# Recognizing a charged helical surface on a SUI1 domain protein

A surface rich in charged and polar side chains is already well served by water, so a binder must repay each group it buries with a hydrogen bond, a salt bridge or close packing. That is the problem posed by this largely helical site on a SUI1 domain-containing protein from a Marinimicrobia bacterium. All structures and binding effects described here are predicted by computation, and none is an experimental result.

Target sequence: MEEIPNREQNLRIHLDRKVGGKVLTVIRGYRGTSERLKELGKYLRSSCSTGGSVKNNEILIQGNFREKVRDLLQTKGYQAKLSGG

Starting antibody Fv: VH: QVQLVQSGAEVKKPGASVKVSCKASGYDINKYLISWVRQAPGQGIEWMGWIIARYDVANYAQKVQGRVTMTTDRSTSTAYMDLRSLRSDDTAVYYCARAGLFSSGSESPLDRIDVWGQGTTVTVSS VL: DVVMTQSPLSLPVTLGQPASISCRSSQSYDPEYGNTSLNWFQQRPGQSPRRLIYKISNRDSGVPDRFSGSGSGTDFTLKISRVEAEDVGFYYCMQAYLGLQTFGGGTKVEIK

Co-folded model of the target and the binder:
């Protein structure tokens, strides 16, 4: 479970549509510790002023924040792309 | 030409607030960060925080957390730093500075401070 | 947290002689960006800082070639090959780490 620099990560940002019309922004493809992933999830939740969770090595953010999340991840050095376009 | 022009000097009493402005010209404020630092008389440079204008997302230094709010007005290309509950040790010259927003190679965008404002002297005295 | 240590704190030099300023970082690795970078700023008396060196060794536009930067890991150096009167002032190193910007304590360069 080795840490790698953010610039070597290749994250994918998806929209998942849930029952009842709810939408999640989902960040996939993280390679590293679950502690670092949870901290990143906290940062993204707080930055978007919304709820979410980290599970199954993915960050889930309530709402449609694909572009904002991509840009925020890029400011932290991640390679991040919108997926499912 | 890229410029950051700050508001004028302020004299405040302990317990008051100060709001320093930083007007950006010559570039798109939505493509960069604005970093705020201060320099007390005869002292070194102390980082206070930064803000991403496009999203109004800020990160504050621990020492000033809870007393500072950084904002932008994108329609006027102006960043603001509002420091509350002033104390005499907040006496300093306050600077805004432009930093990068996205990484370039192995370098943090925060390493790319390239333009500074002229500074705003804030004096806090009873 | 990063600690940036500059030495010397005060550097009196004779005009035309070389000057060397050291900066040491407590961190050589940034989990966000890998190896850390380093920047040097000059602050002349009564002026705002200006960038001299970025990415360890690259001179900013308009910076005279008597300024050079070097180093790696945690140890970095700013050199002035021949000090001129206009070089009087303070010099600061700066490094980003985990979303924070940390400046060294500064080095005062003055003519003796």
């Amino acid at each position: 479970m080795e840490e790698i620099p953010n610039r070597e990560q290749n994250l994918r940002i998806h929209l998942d549509r849930k029952v009842g019309g709810k939408v999640l922004t989902v960040i996939r493809g993280y390679r590293g510790t679950s502690e670092r992933l949870k901290e990143l999830g906290k940062y993204l939740r707080s930055s978007c002023s919304t709820g979410g969770s980290v599970k199954n090595n993915e960050i889930l953010i309530q709402g449609n924040f694909r572009e904002k999340v991509r840009d925020l991840l890029q400011t932290k050095g991640y390679q991040a792309k919108l997926s499912g376009g | 030409q890229v410029q950051l022009v700050q508001s004028g000097a302020e004299v405040k009493k302990p317990g008051a607030s100060v709001k320093v402005s930083c007007k950006a010209s010559g570039y798109d404020i939505n493509k960069y960060l604005i970093s705020w630092v201060r320099q007390a008389p005869g002292q070194g440079i102390e980082w206070m925080g930064w803000i991403i204008a496009r999203y109004d997302v800020a990160n504050y230094a621990q020492k000033v957390q809870g007393r500072v709010t950084m904002t932008t007005d994108r329609s006027t290309s102006t960043a603001y730093m509002d420091l509350r509950s002033l104390r005499s040790d907040d006496t300093a010259v306050y600077y805004c500075a432009r930093a990068g927003l996205f990484s370039s190679g192995s370098e943090s965008p925060l390493d790319r401070i390239d333009v500074w404002g002229q500074g705003t002297t804030v004096t806090v005295s009873s | 947290d990063v600690v940036m240590t500059q030495s010397p704190l005060s550097l009196p030099v004779t005009l035309g002689q070389p000057a060397s300023i050291s900066c040491r970082s407590s961190q050589s690795y940034d989990p966000e960006y890998g190896n850390t970078s380093l920047n040097w700023f000059q602050q002349r008396p009564g002026q705002s800082p200006r960038r001299l060196i970025y990415k360890i060794s690259n001179r900013d536009s308009g910076v005279p070639d008597r300024f050079s930067g070097s180093g790696s890991g945690t140890d970095f150096t700013l050199k002035i090959s021949r000090v001129e009167a206009e070089d009087v002032g303070f010099y600061y190193c700066m490094q980003a780490y985990l979303g924070l910007q940390t400046f060294g304590g500064g080095t005062k360069v003055e003519i003796k």

Numbering runs sequentially along each chain, and antibody residues are labelled heavy or light. Initially, heavy Tyr55 packs against target Lys68 and Asp71 and hydrogen-bonds to the latter. Heavy Val57 rests on target Leu72, heavy Phe102 meets target Asp71, and light Glu32 pairs its backbone with that of target Asn6. Each step is compared with the current lead, beginning with this design.

## 1. Light p.Tyr29Gly

Light p.Tyr29Gly, in CDR-L1, leaves predicted binding essentially unchanged. Neither tyrosine nor glycine makes steady contact with the target, so removing the ring appears to cost little in this pose. The starting design stays.

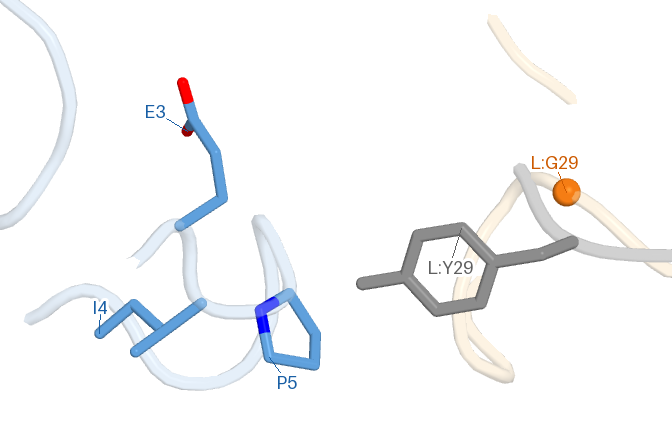
Light p.Tyr29Gly near target Glu3, Ile4 and Pro5, with the old side chain gray, the new one orange and target residues blue. Throughout, dashed lines are the polar contacts of just the one model drawn; the discussion ignores those that don't recur across predictions.

## 2. Heavy p.Arg54His

Heavy p.Arg54His, in CDR-H2, is predicted to be neutral. The arginine only grazes target Asp71, and the shorter histidine finds no steady partner. So marginal a contact seems dispensable, and the current lead stands.

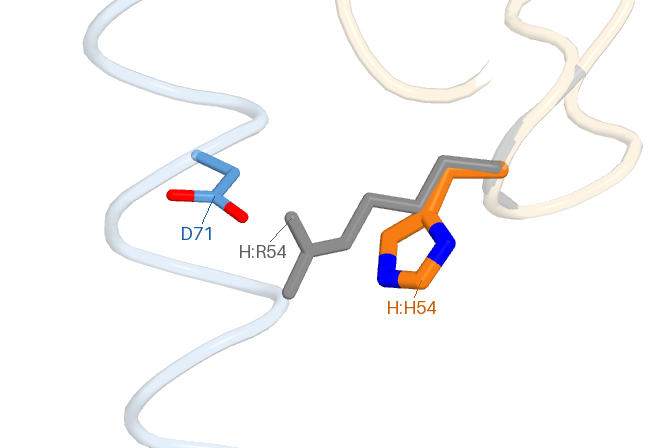
Heavy p.Arg54His beside target Asp71.

## 3. Heavy p.Ser106Thr

No clear predicted change follows heavy p.Ser106Thr in CDR-H3. Serine brushes target Arg7, while threonine, despite its extra methyl group, makes no lasting contact. The mutation is not kept.

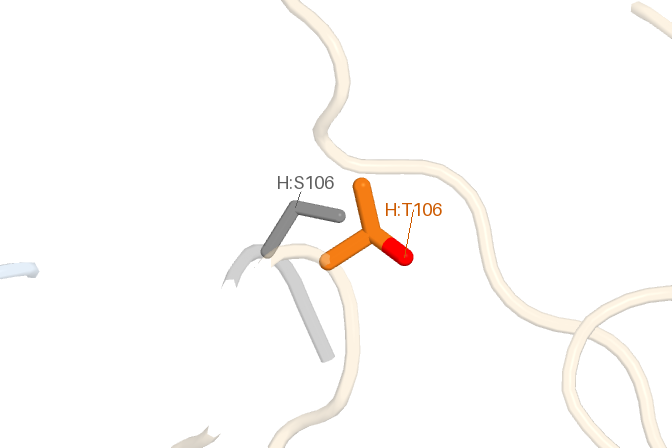
Heavy p.Ser106Thr, with the old binder laid onto the new pose and no target residue close enough to draw.

## 4. Light p.Tyr29Val

With light p.Tyr29Val, predicted binding again holds level. Valine, like tyrosine, lacks a steady partner. The pose shifts, bringing heavy Phe102 against target Arg70 and light Ser28 and Tyr97 to target Arg7, but these additions yield no net advantage. Tyrosine stays.

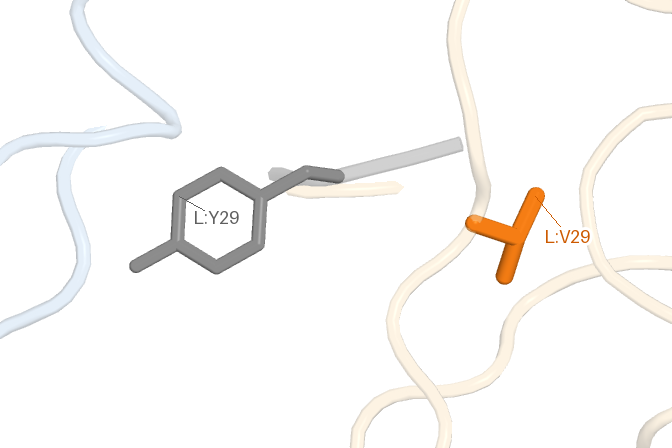
Light p.Tyr29Val, with the old binder laid onto the new pose and no target residue within drawing range.

## 5. Heavy p.Leu101Phe

Heavy p.Leu101Phe, in CDR-H3, brings a predicted gain. Leucine has no steady contact, whereas phenylalanine packs against target Asp71 in a shifted pose. The broader ring probably reaches helix surface that leucine leaves uncovered, though the shift itself may contribute. This design becomes the current lead.

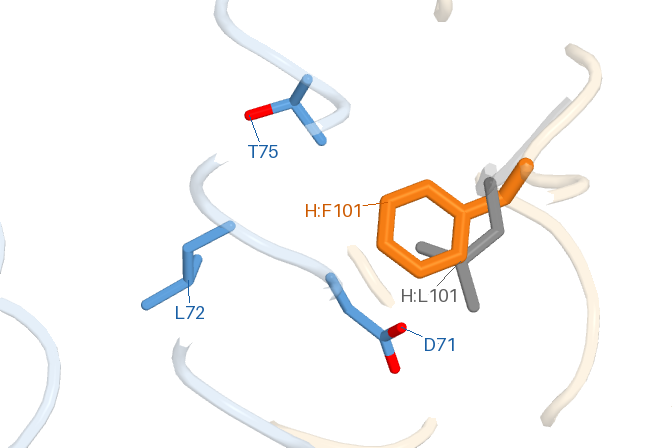
Heavy p.Leu101Phe near target Asp71, Leu72 and Thr75, with the old binder laid onto the new pose.

## 6. Heavy p.Tyr55Leu + heavy p.Phe102Trp

Together, heavy p.Tyr55Leu + heavy p.Phe102Trp give a predicted loss. Heavy Leu55 packs on target Asp71 and Leu72 but gives up tyrosine's hydrogen bond and its contact with target Lys68. Heavy Trp102 covers target Asp71 and Gln74, where phenylalanine only skims Gln74.

The pose also moves. Heavy Arg54 switches its salt bridge from target Glu67 to Asp71, and CDR-L1 gains contacts with target Asn6, while heavy Trp50 and Pro109 leave target Thr75 and Gln74 respectively. Neither mutation can be blamed alone, and both are dropped.

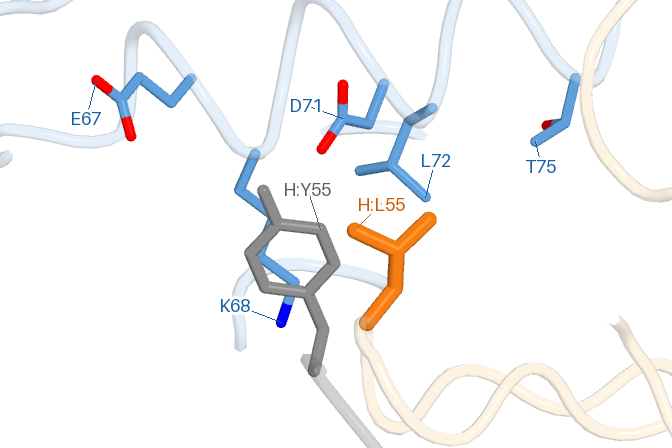
Heavy p.Tyr55Leu among target Glu67, Lys68, Asp71, Leu72 and Thr75.

## 7. Heavy p.Arg54Trp

A predicted loss follows heavy p.Arg54Trp. In the current lead, arginine forms a salt bridge with target Glu67; tryptophan has no steady contact. The pose shifts, and light Tyr33 leaves target Glu8. Since histidine was tolerated in the starting design, the ring's bulk may matter as much as the missing charge. Arginine remains.

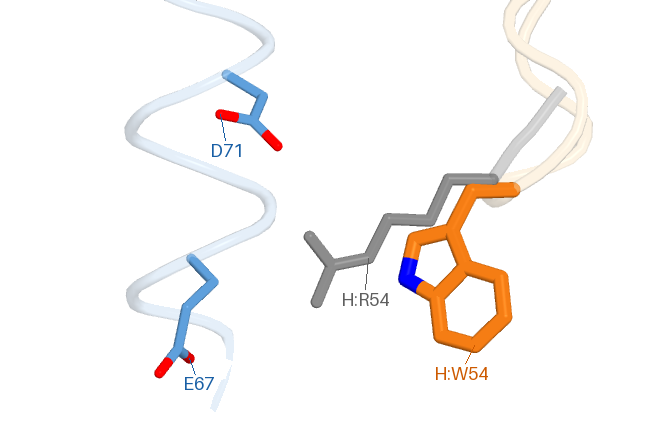
Heavy p.Arg54Trp near target Glu67 and Asp71.

## 8. Light p.Leu98Asp

Light p.Leu98Asp, in CDR-L3, produces a predicted gain. Leucine hardly reaches target Asn6 and Lys76, but aspartate packs on target Pro5 and Asn6 and hydrogen-bonds to the backbone of Asn6 and Arg7. A short carboxylate plausibly suits the free amide groups at the start of a helix.

Heavy Val57 also gains target Ser47, although heavy Arg54 loses its salt bridge and heavy Pro109 its contact with target Gln74. The mutation joins the current lead.

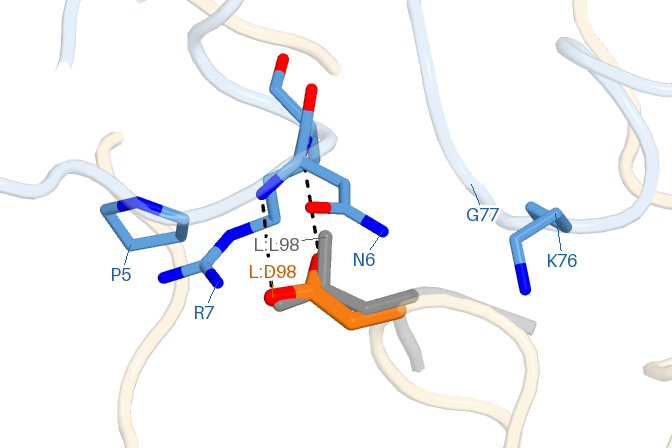
Light p.Leu98Asp near target Pro5, Asn6, Arg7 and Lys76, with the old binder laid onto the new pose.

## 9. Heavy p.Ile52Asn

Heavy p.Ile52Asn, in CDR-H2, causes a large predicted loss. Isoleucine packs against target Thr75, whereas the asparagine variant cannot be placed reliably on the target. A polar amide may be a poor substitute for hydrocarbon here, but there are no new contacts to test that reading. Isoleucine is retained.

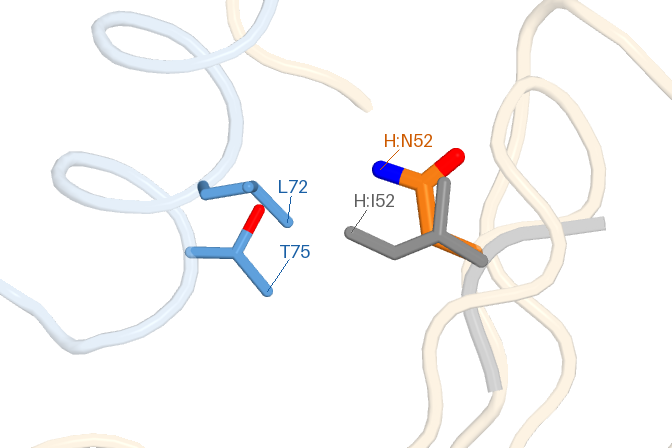
Heavy p.Ile52Asn near target Leu72 and Thr75.

## 10. Heavy p.Tyr55Leu

On its own, heavy p.Tyr55Leu incurs a large predicted loss. Leucine still packs on target Lys68 and Asp71 but has no hydroxyl to offer Asp71. Covering a carboxylate without bonding to it is probably costly.

Heavy Val57 also loses target Ser47. New contacts from heavy Phe102 and light Gly99 to target Thr75, and from heavy Pro109 to target Gln74, do not compensate. The current lead keeps tyrosine.

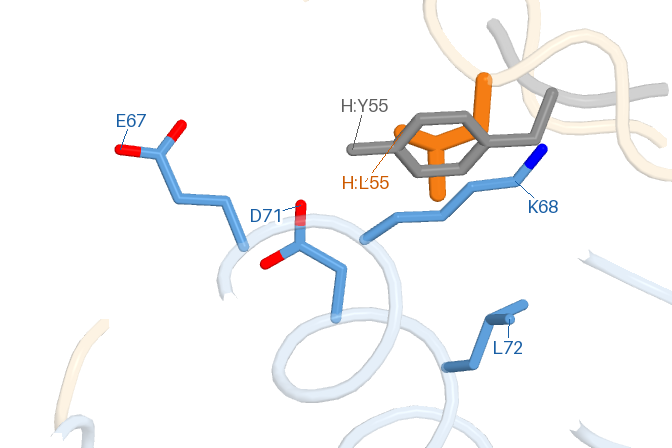
Heavy p.Tyr55Leu beside target Glu67, Lys68, Asp71 and Leu72.

## 11. Heavy p.Tyr55Lys + light p.Asp98Glu

The predicted loss from heavy p.Tyr55Lys + light p.Asp98Glu is large. The pair replaces both the tyrosine bonded to target Asp71 and the aspartate bonded to the backbone of target Asn6 and Arg7. No dependable pose emerges, so the damage cannot be apportioned. Neither mutation is kept.

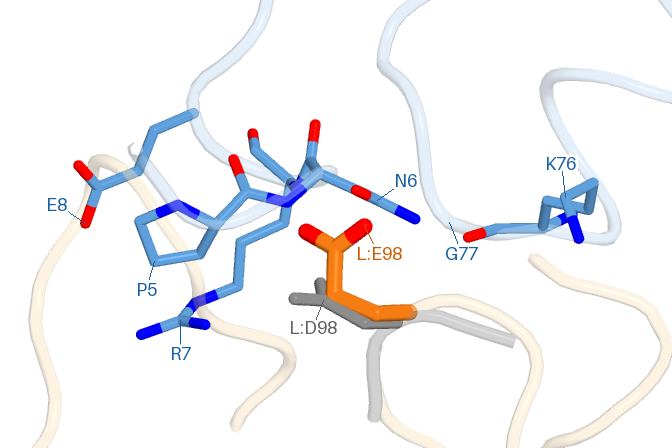
Light p.Asp98Glu near target Pro5, Asn6, Arg7 and Glu8, with the variant laid onto the earlier design's pose.

## 12. Heavy p.Leu33Phe

Heavy p.Leu33Phe, in CDR-H1, results in a predicted loss. Phenylalanine packs against target Thr75, which leucine scarcely reaches, so the contacts do not explain the outcome. Crowding is one possibility. Leucine stays.

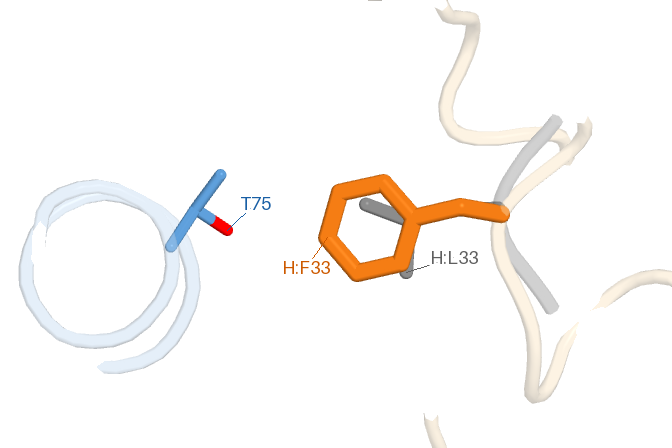
Heavy p.Leu33Phe beside target Thr75.

## 13. Heavy p.Asn59Thr + heavy p.Phe102Arg

Combining heavy p.Asn59Thr + heavy p.Phe102Arg yields a predicted gain. At heavy position 59, in CDR-H2, both residues only skim target Tyr43 and Lys76. Heavy Arg102 preserves phenylalanine's packing on target Asp71 and adds a salt bridge to it, despite the like charge of nearby target Arg70.

Heavy Phe101 and Pro109 regain their packing on target Asp71 and Gln74 respectively. The salt bridge is an appealing explanation, but neither mutation is tested alone. Both enter the current lead.

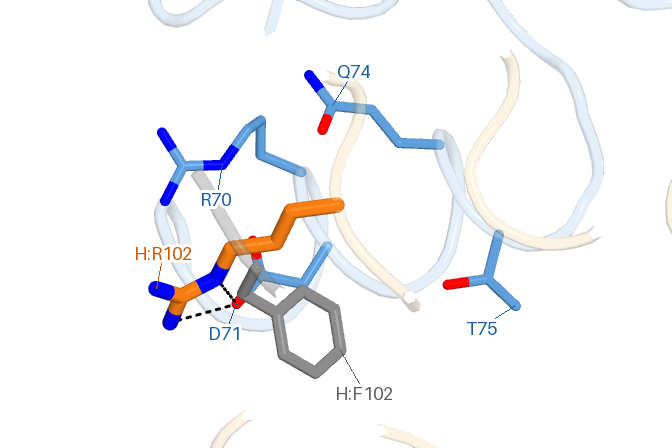
Heavy p.Phe102Arg among target Arg70, Asp71, Gln74 and Thr75.

## 14. Light p.Thr36Met

Light p.Thr36Met, in CDR-L1, makes no appreciable predicted difference. Both side chains merely brush target Arg7, so methionine's extra length seems to find no use. The current lead is unchanged.

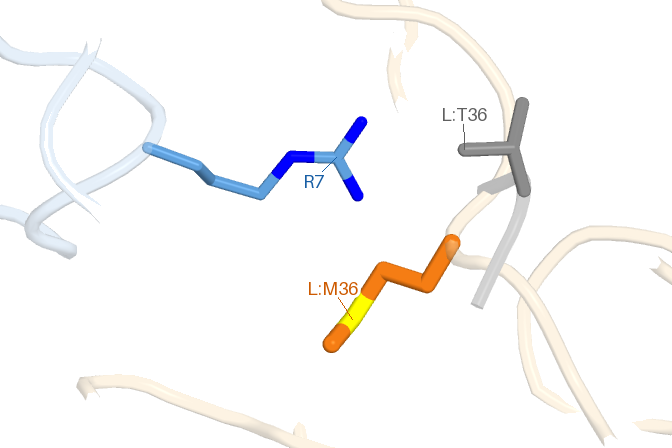
Light p.Thr36Met near target Arg7.

## 15. Heavy p.Pro109Gln + light p.Gly99Ser

A large predicted loss accompanies heavy p.Pro109Gln + light p.Gly99Ser. In CDR-H3, glutamine gives up proline's packing on target Gln74. In CDR-L3, serine loses glycine's backbone hydrogen bond with target Lys76 and only grazes target Thr75 and Gly77.

Hydrogen bonds from heavy Ser103 to target Gln74 and from light Tyr33 to target Arg7 also disappear. Either mutation could be responsible, and both are discarded.

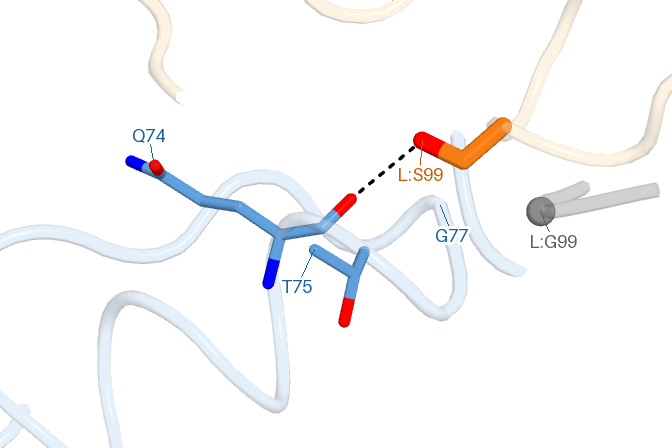
Light p.Gly99Ser near target Gln74, Thr75 and Gly77, with the old binder laid onto the new pose.

## 16. Light p.Gly99Asp

Light p.Gly99Asp leads to a predicted loss. Aspartate packs on target Lys76 and forms a salt bridge with it, but glycine's backbone bond is gone, as is the bond from light Tyr33 to target Arg7. An exposed ion pair may be worth less than the close backbone approach that glycine allows. Glycine stays.

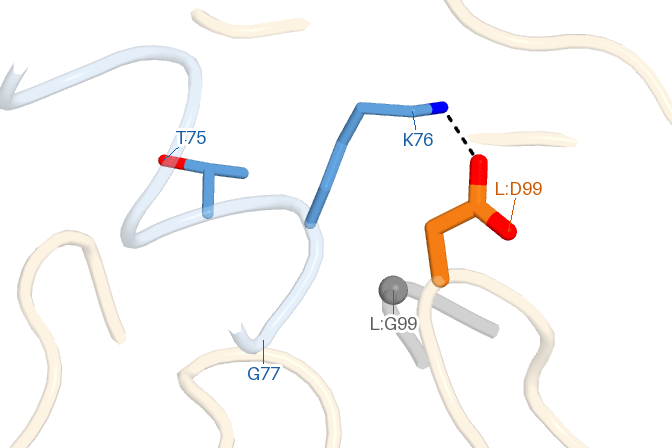
Light p.Gly99Asp beside target Thr75, Lys76 and Gly77.

## 17. Light p.Gly99Arg

For light p.Gly99Arg, the predicted loss is large. Arginine packs against target Lys76, bringing like charges together. The backbone bond again disappears, and heavy Pro109 leaves target Gln74. All three replacements at this position forfeit that bond, and repulsion may explain why arginine fares worse than aspartate. The mutation is not adopted.

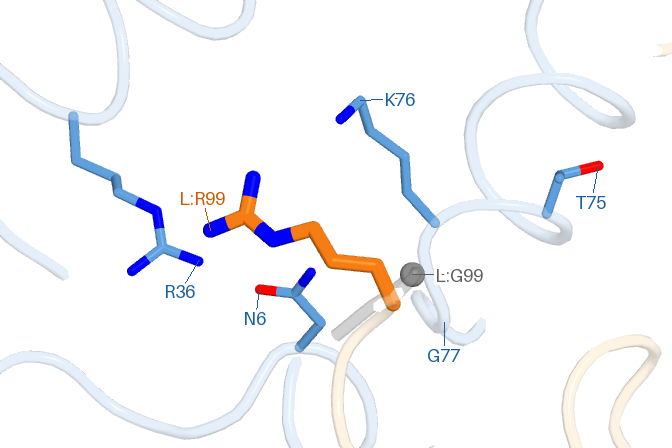
Light p.Gly99Arg near target Asn6, Arg36, Thr75, Lys76 and Gly77.

## The resulting design

The best design is the lead from step 13, carrying heavy p.Asn59Thr + heavy p.Leu101Phe + heavy p.Phe102Arg + light p.Leu98Asp. It shows a large predicted gain over the start, with an interface modelled at moderate confidence.

Final antibody Fv: VH: QVQLVQSGAEVKKPGASVKVSCKASGYDINKYLISWVRQAPGQGIEWMGWIIARYDVATYAQKVQGRVTMTTDRSTSTAYMDLRSLRSDDTAVYYCARAGFRSSGSESPLDRIDVWGQGTTVTVSS VL: DVVMTQSPLSLPVTLGQPASISCRSSQSYDPEYGNTSLNWFQQRPGQSPRRLIYKISNRDSGVPDRFSGSGSGTDFTLKISRVEAEDVGFYYCMQAYDGLQTFGGGTKVEIK

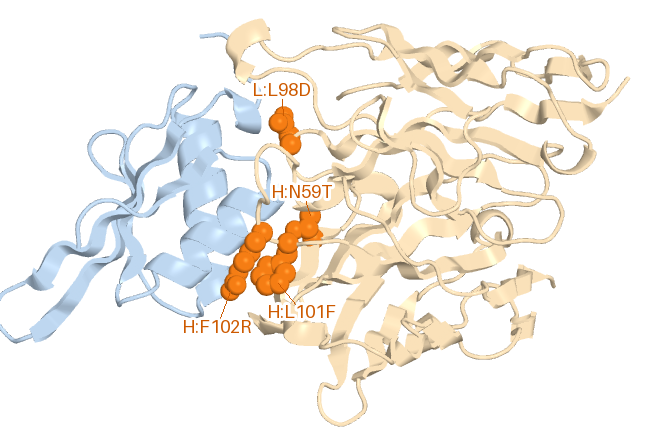
The whole final complex, with the target pale blue, the binder pale orange and side chains that differ from the start as orange spheres.

## What this target asks of a binder

Around target Asp71, the predictions favor packing combined with polar partners: a hydrogen-bonding tyrosine at heavy 55, an aromatic ring at heavy 101 and, with the caveat that it arrives in a pair, arginine at heavy 102. They also favor nonpolar cover for target Thr75, supplied by heavy Ile52 alongside Trp50 and Leu110. Heavy Val57 packs on target Tyr43, Ser47 and Leu72, while heavy Ser103 and Pro109 hold target Gln74.

On the light chain, the predictions favor backbone recognition, with a short carboxylate at position 98 for target Asn6 and glycine at 99 for target Lys76. CDR-L1 adds hydrogen bonds to target Arg7 and Glu8. Light Tyr29 ends up packing on target Pro5 and Arg7, so its early tolerance may no longer hold.

The predictions argue against losing the hydrogen bond at heavy 55, putting a polar amide at heavy 52, placing bulky rings at heavy 33 or 54, and adding a side chain at light 99, especially a positive one.